An arginine at the start of a helix stood out in this site on a DUF3247 family protein from Xanthomonadaceae, with loops from both chains of an antibody Fv gathered around it.

Target sequence, possibly one domain of the protein: MSKYAERVHTDRNKIAELEALVTQLPSEARVALLLEDGRQLRGTVPVQPTVQIFRDAQEQEGVNALLRLDDLADPSHQHHLWLDQVRKVTPLGSF

Starting Fv: VH: EVQLVQSGAEVKKPGASVKVSCKASGYTFTGYFFHWVRQAPGQGLEWIGGINLKVGNTYYRRKFQGRVTMTADTSTSTVYMELSSLRSEDTAVYYCARDRESDFFAPYTIAYWGQGTLVTVSS VL: DVQVTQSPSSLSASVGDRVTITCRSSQSLDDKNGFISLSWYLHKPGKAPQLLIYDARFRESGVPDRFSGSGSGTDFTLTISSLQPEDFATYYCLQSRYIPLTFGQGTKVEIK

Predicted complex (target, then binder):
């Protein structure tokens, strides 16, 4: 059963960027995210994202990763993001 | 220096599975991308897929998706490729190989090769 | 998938000949960081492939000076300036800018 994503990537440089982001998002990390559209989110990563194979709407195969972020101010508010939307990760440390 | 030693030749029947091991030595095992490449008799080299040990992610060529699993065991410095639902056209020499560079942003370059493992699938 | 096509499929040559093999990619292999993700391999039956050239033009350690690579974008060339007895083998180019990695179909260099 194929999984679908809004965007998929086959370019090694972009795949390397996604993999590097994964290393900055271990489970339980508290982070600030700067998104490609300029939004900033703060929260906790409950599960480290995994780069996986997806298909796009044109049935092209490539990679992406699904990121869950539990909002820092309202932990019941879950953000679900494609990892290619994330430009920068800044660790926030412990409370 | 860098050495990749693969498991021995295998003879399998159609529908069976094979698991090839590749033991690495001569360097710090983690942090490298490992490739699997095969060559069927009379054919060219074919990339099957790989595993990035830095993050544990696997990447498989579409024709193998669903039949191949690539894993690693850091305690034994060994990478594995398992191919299931074998067919006669899977008869080939299977190579493991380590990428040249460990940096995420360096290009993939297949540099260090195992000796190859002949897998024969016959009815 | 990115297609990579070698030319010729085979050739016959004598020791001392200059040999040229070309590789054409269906997409540019130049990346934003200045790398050119094209490599060349030598392969003999019963042995593992051997990396000759990486980044289109750099010789791997231990590879003799008679091997050289050139090209960028979509067109690449491997040149053997003076063929030696040990150079009779099959040569492959590999594009590694895009997943899946794809080899050319190979060029068999045979003794005339």
């Amino acid at each position: 059963m194929s999984k679908y994503a809004e965007r998929v990537h086959t370019d090694r440089n972009k795949i390397a960027e996604l993999e590097a982001l994964v290393t900055q998002l271990p489970s339980e990390a508290r982070v600030a995210l700067l998104l490609e559209d300029g939004r900033q989110l703060r929260g906790t990563v409950p599960v480290q994202p995994t780069v996986q194979i997806f298909r796009d709407a044109q049935e092209q195969e490539g990679v992406n990763a699904l990121l869950r972020l539990d909002d820092l101010a309202d932990p019941s508010h879950q953000h679900h993001l494609w990892l290619d939307q994330v430009r920068k990760v800044t660790p926030l440390g412990s409370f | 220096e860098v050495q990749l030693v693969q498991s021995g030749a295998e003879v399998k029947k159609p529908g069976a599975s094979v698991k090839v091991s590749c033991k690495a030595s001569g360097y710090t095992f983690t942090g490298y991308f490992f490739h699997w490449v095969r060559q069927a008799p009379g054919q060219g080299l074919e990339w099957i897929g790989g595993i990035n040990l830095k993050v544990g992610n696997t990447y498989y060529r579409r024709k193998f998706q669903g039949r191949v699993t690539m894993t690693a065991d850091t305690s034994t410095s060994t990478v594995y490729m398992e191919l299931s639902s074998l067919r006669s056209e899977d008869t080939a020499v299977y190579y493991c190989a380590r990428d040249r560079e460990s940096d995420f942003f360096a290009p993939y370059t297949i540099a260090y090769w195992g000796q190859g493992t002949l897998v024969t699938v016959s009815s | 998938d990115v297609q990579v096509t070698q030319s010729p499929s085979s050739l016959s040559a004598s020791v001392g000949d200059r040999v040229t093999i070309t590789c054409r990619s269906s997409q540019s292999l130049d990346d934003k960081n200045g790398f050119i993700s094209l490599s060349w391999y030598l392969h003999k039956p019963g042995k593992a492939p051997q990396l000759l050239i990486y980044d289109a033009r750099f010789r791997e350690s231990g590879v003799p000076d008679r091997f050289s690579g050139s090209g960028s974008g979509t067109d690449f060339t491997l040149t053997i300036s003076s063929l030696q007895p040990e150079d009779f083998a099959t040569y492959y180019c590999l594009q590694s800018r895009y997943i899946p990695l794809t080899f050319g179909q190979g060029t068999k260099v045979e003794i005339k």

All structures and binding effects here were computed, not measured. Numbering is sequential along each chain; H: and L: mark the binder's heavy and light chains, and target residues have no prefix.

At the start, CDR-H3 lay along the helix from that arginine, Arg12, to Thr23. CDR-L3 met the stretch from Thr10 to Ile15, CDR-L1 reached Arg12, Asn13 and Glu17, and CDR-H2 spanned Glu19, Val51 and Val63.

## Trial 1

H:F104L seemed to leave predicted affinity intact, and the starting design remained the current lead. In CDR-H3, H:Phe104 had rested against Glu19, Ala20 and Thr23 on the helix. Leucine kept Glu19 and Ala20 but fell short of Thr23, suggesting that a smaller hydrophobic side chain covered the part that mattered.

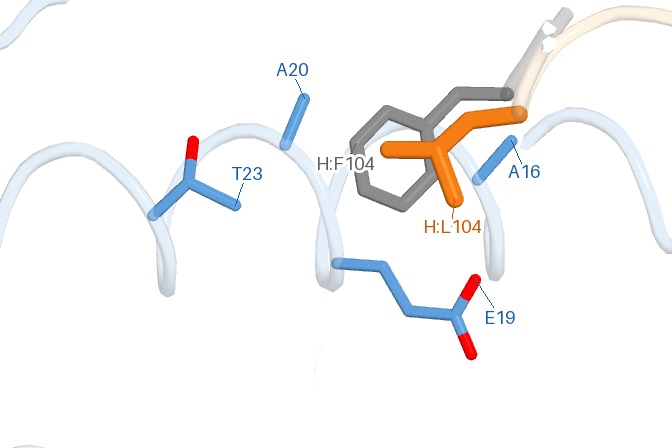
H:F104L beside Ala16, Glu19, Ala20 and Thr23, with the old side chain gray, the new one orange and target residues blue. These views use one predicted model apiece and draw its polar contacts as dashes; only those that persist from model to model count as bonds in the text.

## Trial 2

With H:Y108W and L:I99L, binding was expected to increase over the current lead, and both edits were carried forward. H:Trp108 in CDR-H3 lay against Arg12, as the tyrosine had. L:Leu99 in CDR-L3 retained the backbone hydrogen bond with Thr10 and the contact with Ile15. The broader indole may have covered the arginine better, or leucine may have fitted more comfortably, but the unchanged partners did not settle which.

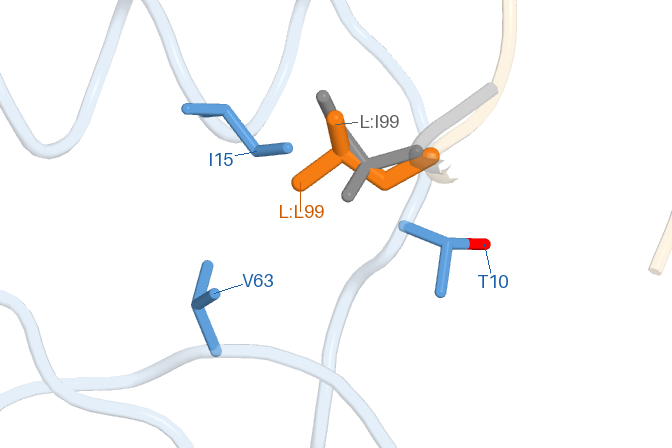
L:I99L with Thr10, Ile15 and Val63.

## Trial 3

The predicted affinity conferred by H:F105M trailed that of the current lead. The ring of H:Phe105 in CDR-H3 had spread across Ala16, Glu17 and Ala20. Methionine made a backbone hydrogen bond to Arg12 but covered only Ala16. Small alanines leave a shallow surface on a helix, which probably suited a flat ring better than a narrow, flexible chain.

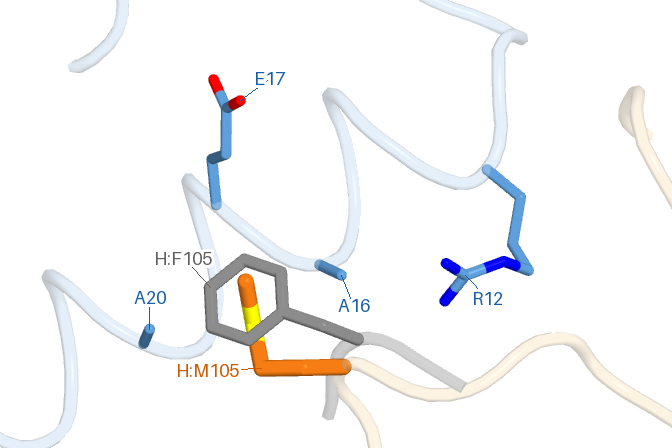
H:F105M with Arg12, Ala16, Glu17 and Ala20.

## Trial 4

Swapped into the current lead, H:F104N impaired modelled binding. H:Phe104 had covered Glu19, Ala20 and Thr23 while its backbone bonded to Arg12. Asparagine only grazed Arg12, Ala16 and Glu19, and H:Asn52 lost its packing against Glu19. Since leucine had been tolerated, the position apparently needed nonpolar bulk that a short amide could not supply.

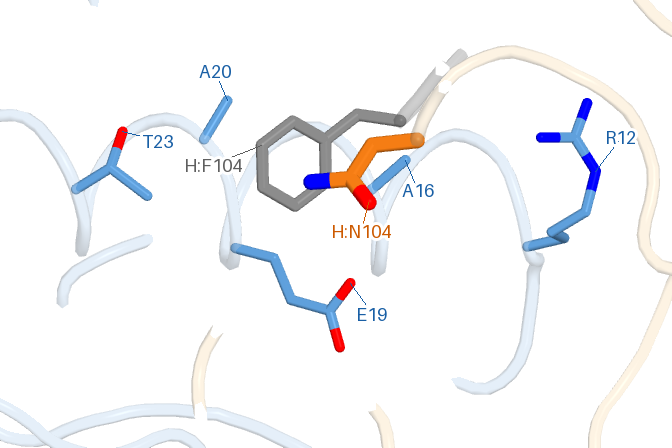
H:F104N with Arg12, Ala16, Glu19, Ala20 and Thr23.

## Trial 5

H:F104L with L:D31L: a better predicted binder, which became the current lead. H:Leu104 again gave up only Thr23. In CDR-L1, L:Asp31 had hydrogen-bonded to Asn13, whereas leucine leaned on Arg12. Neighbouring L:Lys32 gained packing and a backbone hydrogen bond with Asn13, and H:Asn57 bonded to the Val51 backbone. Meanwhile, H:Asn52 and H:Tyr59 lost packing against Glu19, and H:Arg62 lost its salt bridge with Glu61.

Because H:F104L alone had been neutral earlier, L:D31L was the likelier contributor, perhaps through nonpolar contact with the arginine's long stem.

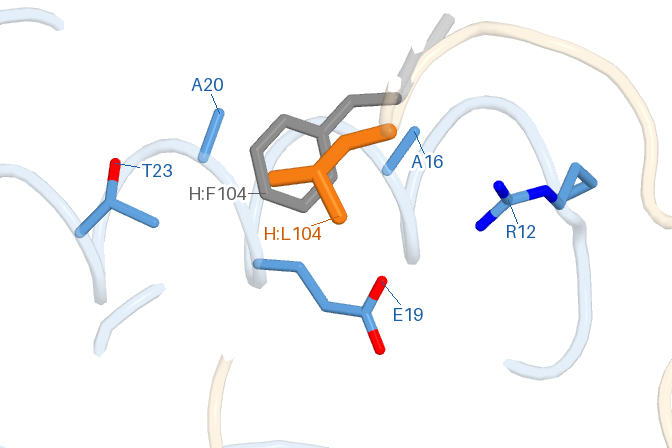
H:F104L with Arg12, Ala16, Glu19, Ala20 and Thr23.

## Trial 6

L:R97N was computed against the current lead, and the outcome was negative for binding. L:Arg97 in CDR-L3 had lain against Asp11 and formed a salt bridge with it. Asparagine preserved only the backbone hydrogen bond with Arg12. The short, neutral side chain probably lacked both the reach and the charge to engage Asp11.

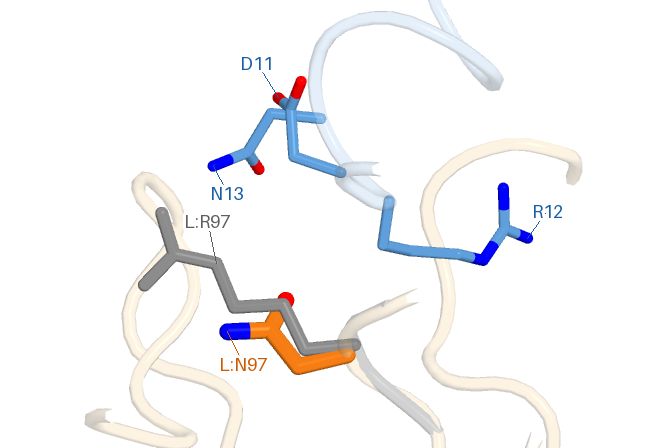
L:R97N with Asp11, Arg12 and Asn13.

## Trial 7

H:L104F with L:K32E seemed to diminish predicted affinity sharply. The complex could not be modelled reliably, so no new contacts could be read. Phenylalanine had already been tolerated at H:104, which cast suspicion on the CDR-L1 edit. L:Lys32 had contacted Asn13 and, in the starting design, paired with Glu17. A glutamate there may have been repelled by the acidic helix.

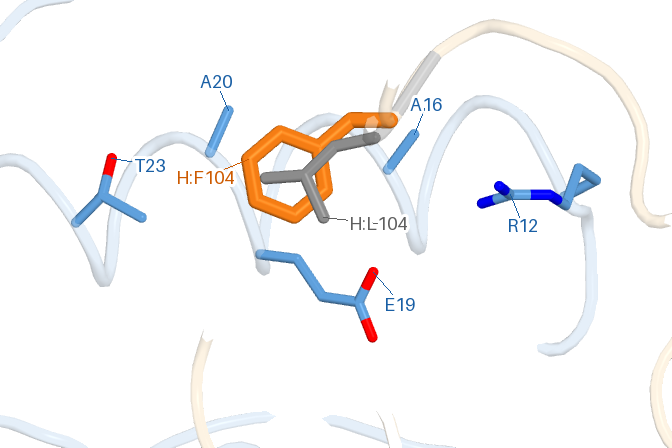
H:L104F with Arg12, Ala16, Glu19, Ala20 and Thr23.

## Trial 8

Once H:Y59R and L:K32N were introduced, binding was expected to fall far below that of the current lead. No trustworthy placement emerged. H:Tyr59 in CDR-H2 had hydrogen-bonded to Glu19 while covering Val51 and Val63, a nonpolar patch unlikely to welcome arginine. The other edit removed the positive charge of L:Lys32 beside Asn13. Either or both could have been responsible.

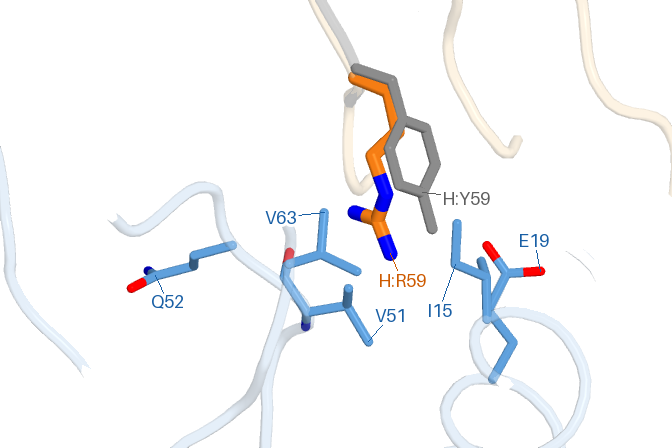
H:Y59R laid onto the earlier design's pose, with Ile15, Glu19, Val51, Gln52 and Val63.

## Trial 9

The modelled affinity with L:S96I fell short of the current lead's. Serine and isoleucine at this CDR-L3 position both merely brushed Arg12, but the binder shifted. Arg12 gained a salt bridge with H:Asp99 and contact with L:Leu99 while losing its bond to the H:Leu104 backbone, and H:Asn57 let go of Val51. The branched side chain may have crowded the loops into a less favorable arrangement.

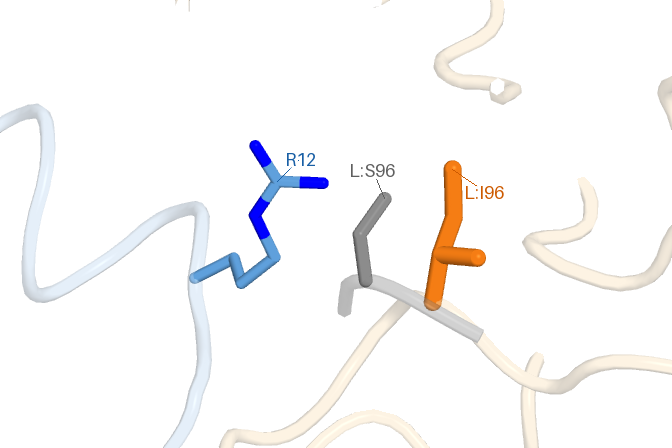
L:S96I beside Arg12.

## Trial 10

Placed in the current lead, L:F58K boosted predicted binding and was kept. Neither phenylalanine nor lysine at this CDR-L2 position touched the target consistently, so the contacts did not explain the gain. Added positive charge might have complemented the largely acidic site from a distance.

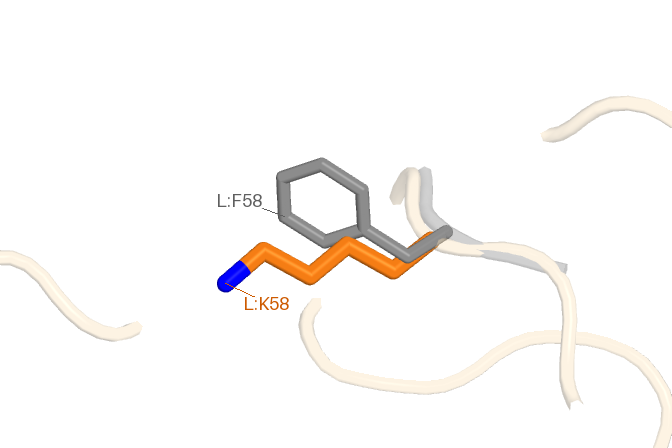
L:F58K, with no target residue near enough to be drawn.

## Trial 11

H:D103E with H:F105W: a worse binder by prediction. Both acids at H:103 in CDR-H3 only skimmed Arg12, and H:Trp105 covered Ala16, Glu17 and Ala20 just as phenylalanine had. The larger ring found no new partner, but the contacts neither explained the loss nor assigned it to one edit.

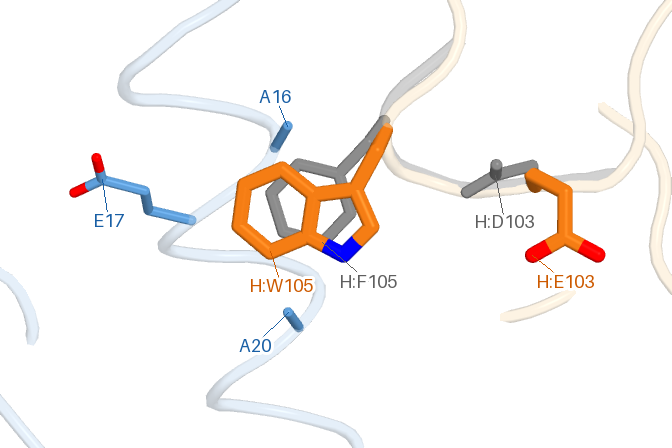
H:F105W and H:D103E with Ala16, Glu17 and Ala20.

## Trial 12

Computed against the current lead, H:N57D with L:R97K came out strongly negative for binding. The variant had no dependable bound structure. H:Asn57 in CDR-H2 had touched Val51 and bonded to its backbone, and aspartate would bring a negative charge near Glu19. Lysine preserved the charge of L:Arg97, though perhaps not its fit to Asp11. The two effects could not be separated.

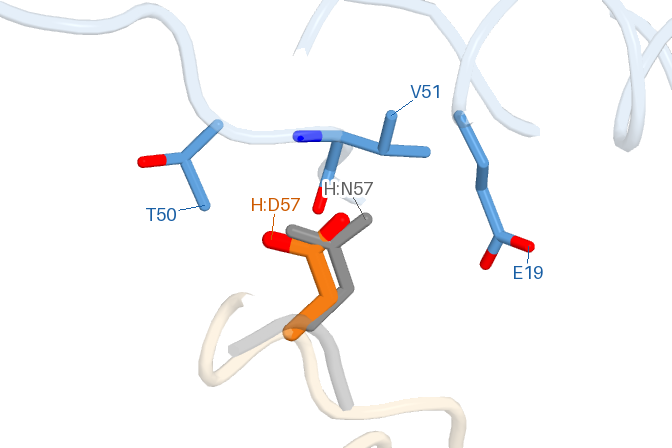
H:N57D laid onto the earlier design's pose, with Glu19, Thr50 and Val51.

## Trial 13

L:L99V appeared to lower predicted affinity. Valine kept the backbone hydrogen bond with Thr10 and the contact with Ile15, but lost leucine's packing against Thr10. Like the original isoleucine, valine branches close to the backbone, so leucine's more distant branch may have filled this space better.

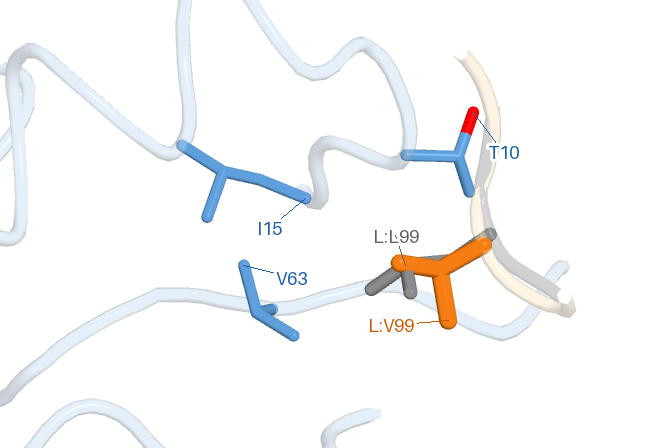
L:L99V with Thr10, Ile15 and Val63.

## Trial 14

With H:Y59L and H:L104N, binding was expected to drop steeply from the current lead. H:Tyr59 had covered Ile15, Val51 and Val63 and hydrogen-bonded to Glu19; leucine made only glancing contact with Ile53 and Val63. H:Asn104 kept the backbone bond to Arg12 but no longer covered Glu19 and Ala20, echoing trial 4. Both positions lost packing, and both plausibly contributed.

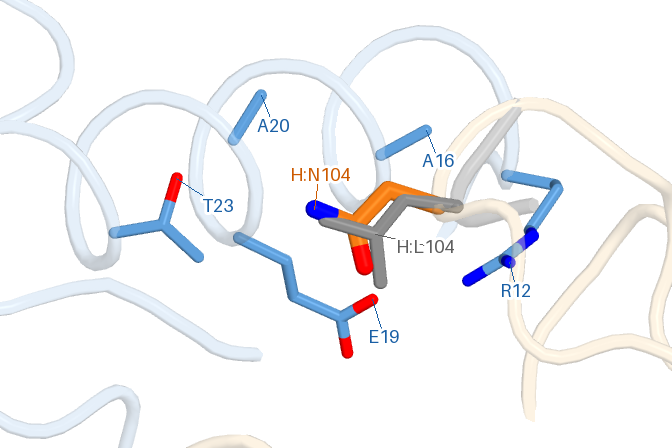
H:L104N with Arg12, Ala16, Glu19, Ala20 and Thr23.

## Trial 15

The predicted affinity conferred by H:N57A exceeded that of the current lead, and the edit was carried forward. Alanine surrendered asparagine's packing and hydrogen bond with Val51, and scarcely reached Val51 or Glu19. Those losses did not explain a gain. Possibly the bond had never repaid the cost of stripping water from the amide, a cost that would have been higher still for aspartate in trial 12.

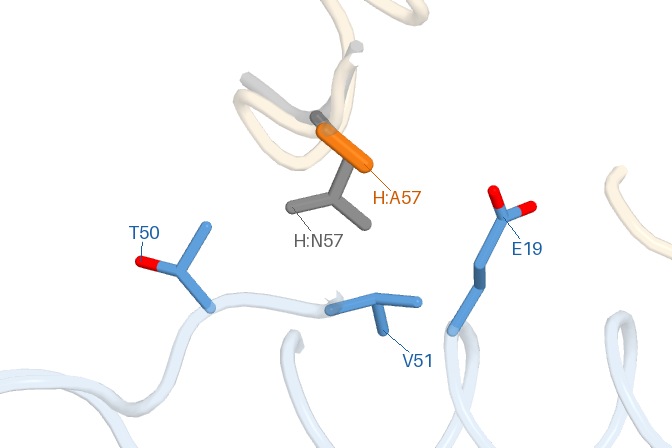
H:N57A with Glu19, Thr50 and Val51.

## Trial 16

Swapped into the current lead, L:S96R and L:L99H severely impaired modelled binding. No credible complex was obtained. L:Arg96 would place bulk and like charge near Arg12, where isoleucine had already been unfavorable. L:His99 would put a polar ring where leucine had nestled against Thr10 and Ile15. Neither explanation was tested alone.

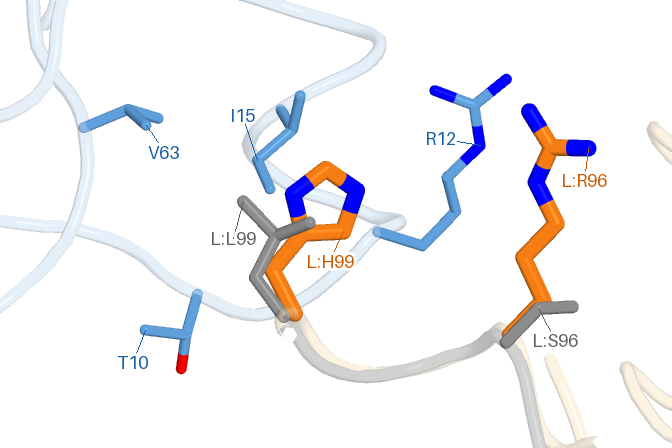
L:L99H and L:S96R laid onto the earlier design's pose, with Thr10, Arg12, Ile15 and Val63.

## Trial 17

H:W108S: a far worse predicted binder. H:Trp108 had covered Arg12 and Ile15, whereas serine offered only a hydrogen bond to Arg12. The arginine gained contact with L:Leu99 but lost L:Leu31 and its bonds to the backbones of H:Leu104 and H:Ala106. This suggested that the large ring, well suited to lying against a guanidinium group, also held Arg12 in place for its other partners.

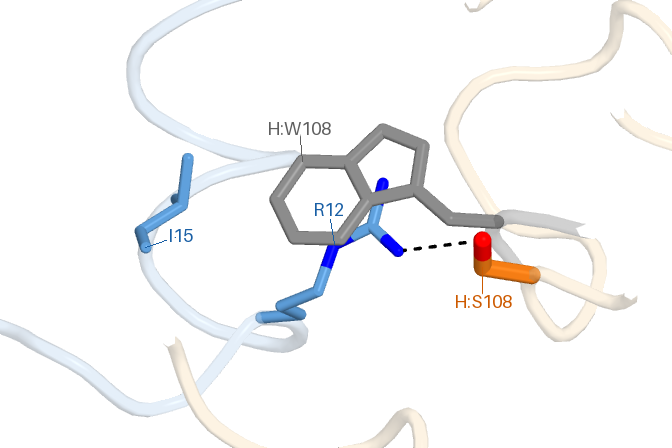
H:W108S with Arg12 and Ile15.

## Trial 18

H:L104F was computed against the current lead, and the outcome was flat for binding, so leucine stayed. Phenylalanine kept the contacts with Arg12, Glu19 and Ala20 and added Ala16 and Thr23, without evident benefit. This agreed with trial 1 and pointed more firmly to L:K32E as the cause of the drop in trial 7.

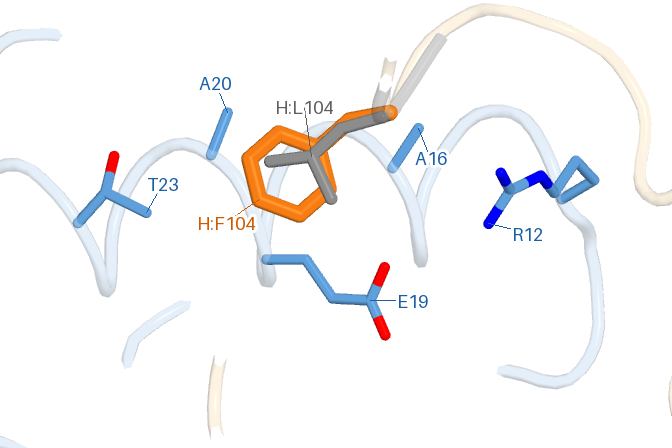
H:L104F with Arg12, Ala16, Glu19, Ala20 and Thr23.

## Final design

The best design overall came from trial 15 and carried H:N57A, H:F104L, H:Y108W, L:D31L, L:F58K and L:I99L. It was predicted to bind far better than the start, with a confidently modelled interface.

Final Fv: VH: EVQLVQSGAEVKKPGASVKVSCKASGYTFTGYFFHWVRQAPGQGLEWIGGINLKVGATYYRRKFQGRVTMTADTSTSTVYMELSSLRSEDTAVYYCARDRESDLFAPWTIAYWGQGTLVTVSS VL: DVQVTQSPSSLSASVGDRVTITCRSSQSLDLKNGFISLSWYLHKPGKAPQLLIYDARKRESGVPDRFSGSGSGTDFTLTISSLQPEDFATYYCLQSRYLPLTFGQGTKVEIK

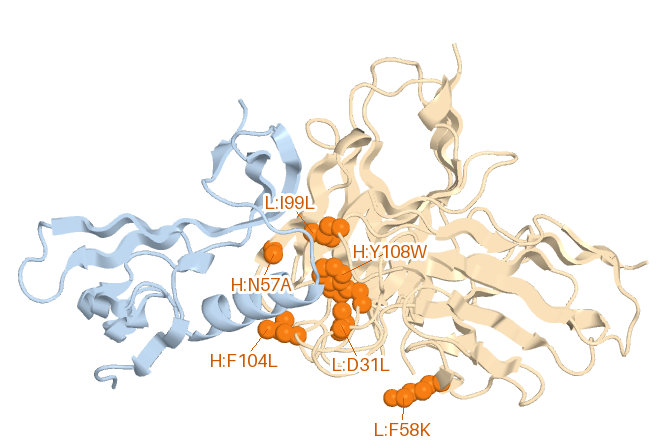
The whole final complex, with the target pale blue, the binder pale orange and side chains that differ from the start as orange spheres.

## What the target wanted

The predictions favored enclosing Arg12, with a large aromatic at H:108, backbone hydrogen bonds from H:104 and H:106, and probably leucine at L:31. Along the helix they favored phenylalanine at H:105 and either leucine or phenylalanine at H:104. Just before the helix, arginine at L:97 paired with Asp11, and leucine at L:99 fitted against Thr10 and Ile15. Tyrosine at H:59 and lysine at L:32 looked worth keeping, though both were changed only in paired edits. Alanine at H:57 and lysine at L:58 were preferred despite little or no direct contact.

The predictions disfavored small polar residues at H:104 and H:108, shorter side chains at L:97 and L:99, bulk at L:96 and, less certainly, new negative charges near Glu17 and Glu19. Overall, they rewarded well-fitted nonpolar cover of the helix and charge that complemented the target's acids more consistently than additional hydrogen bonds.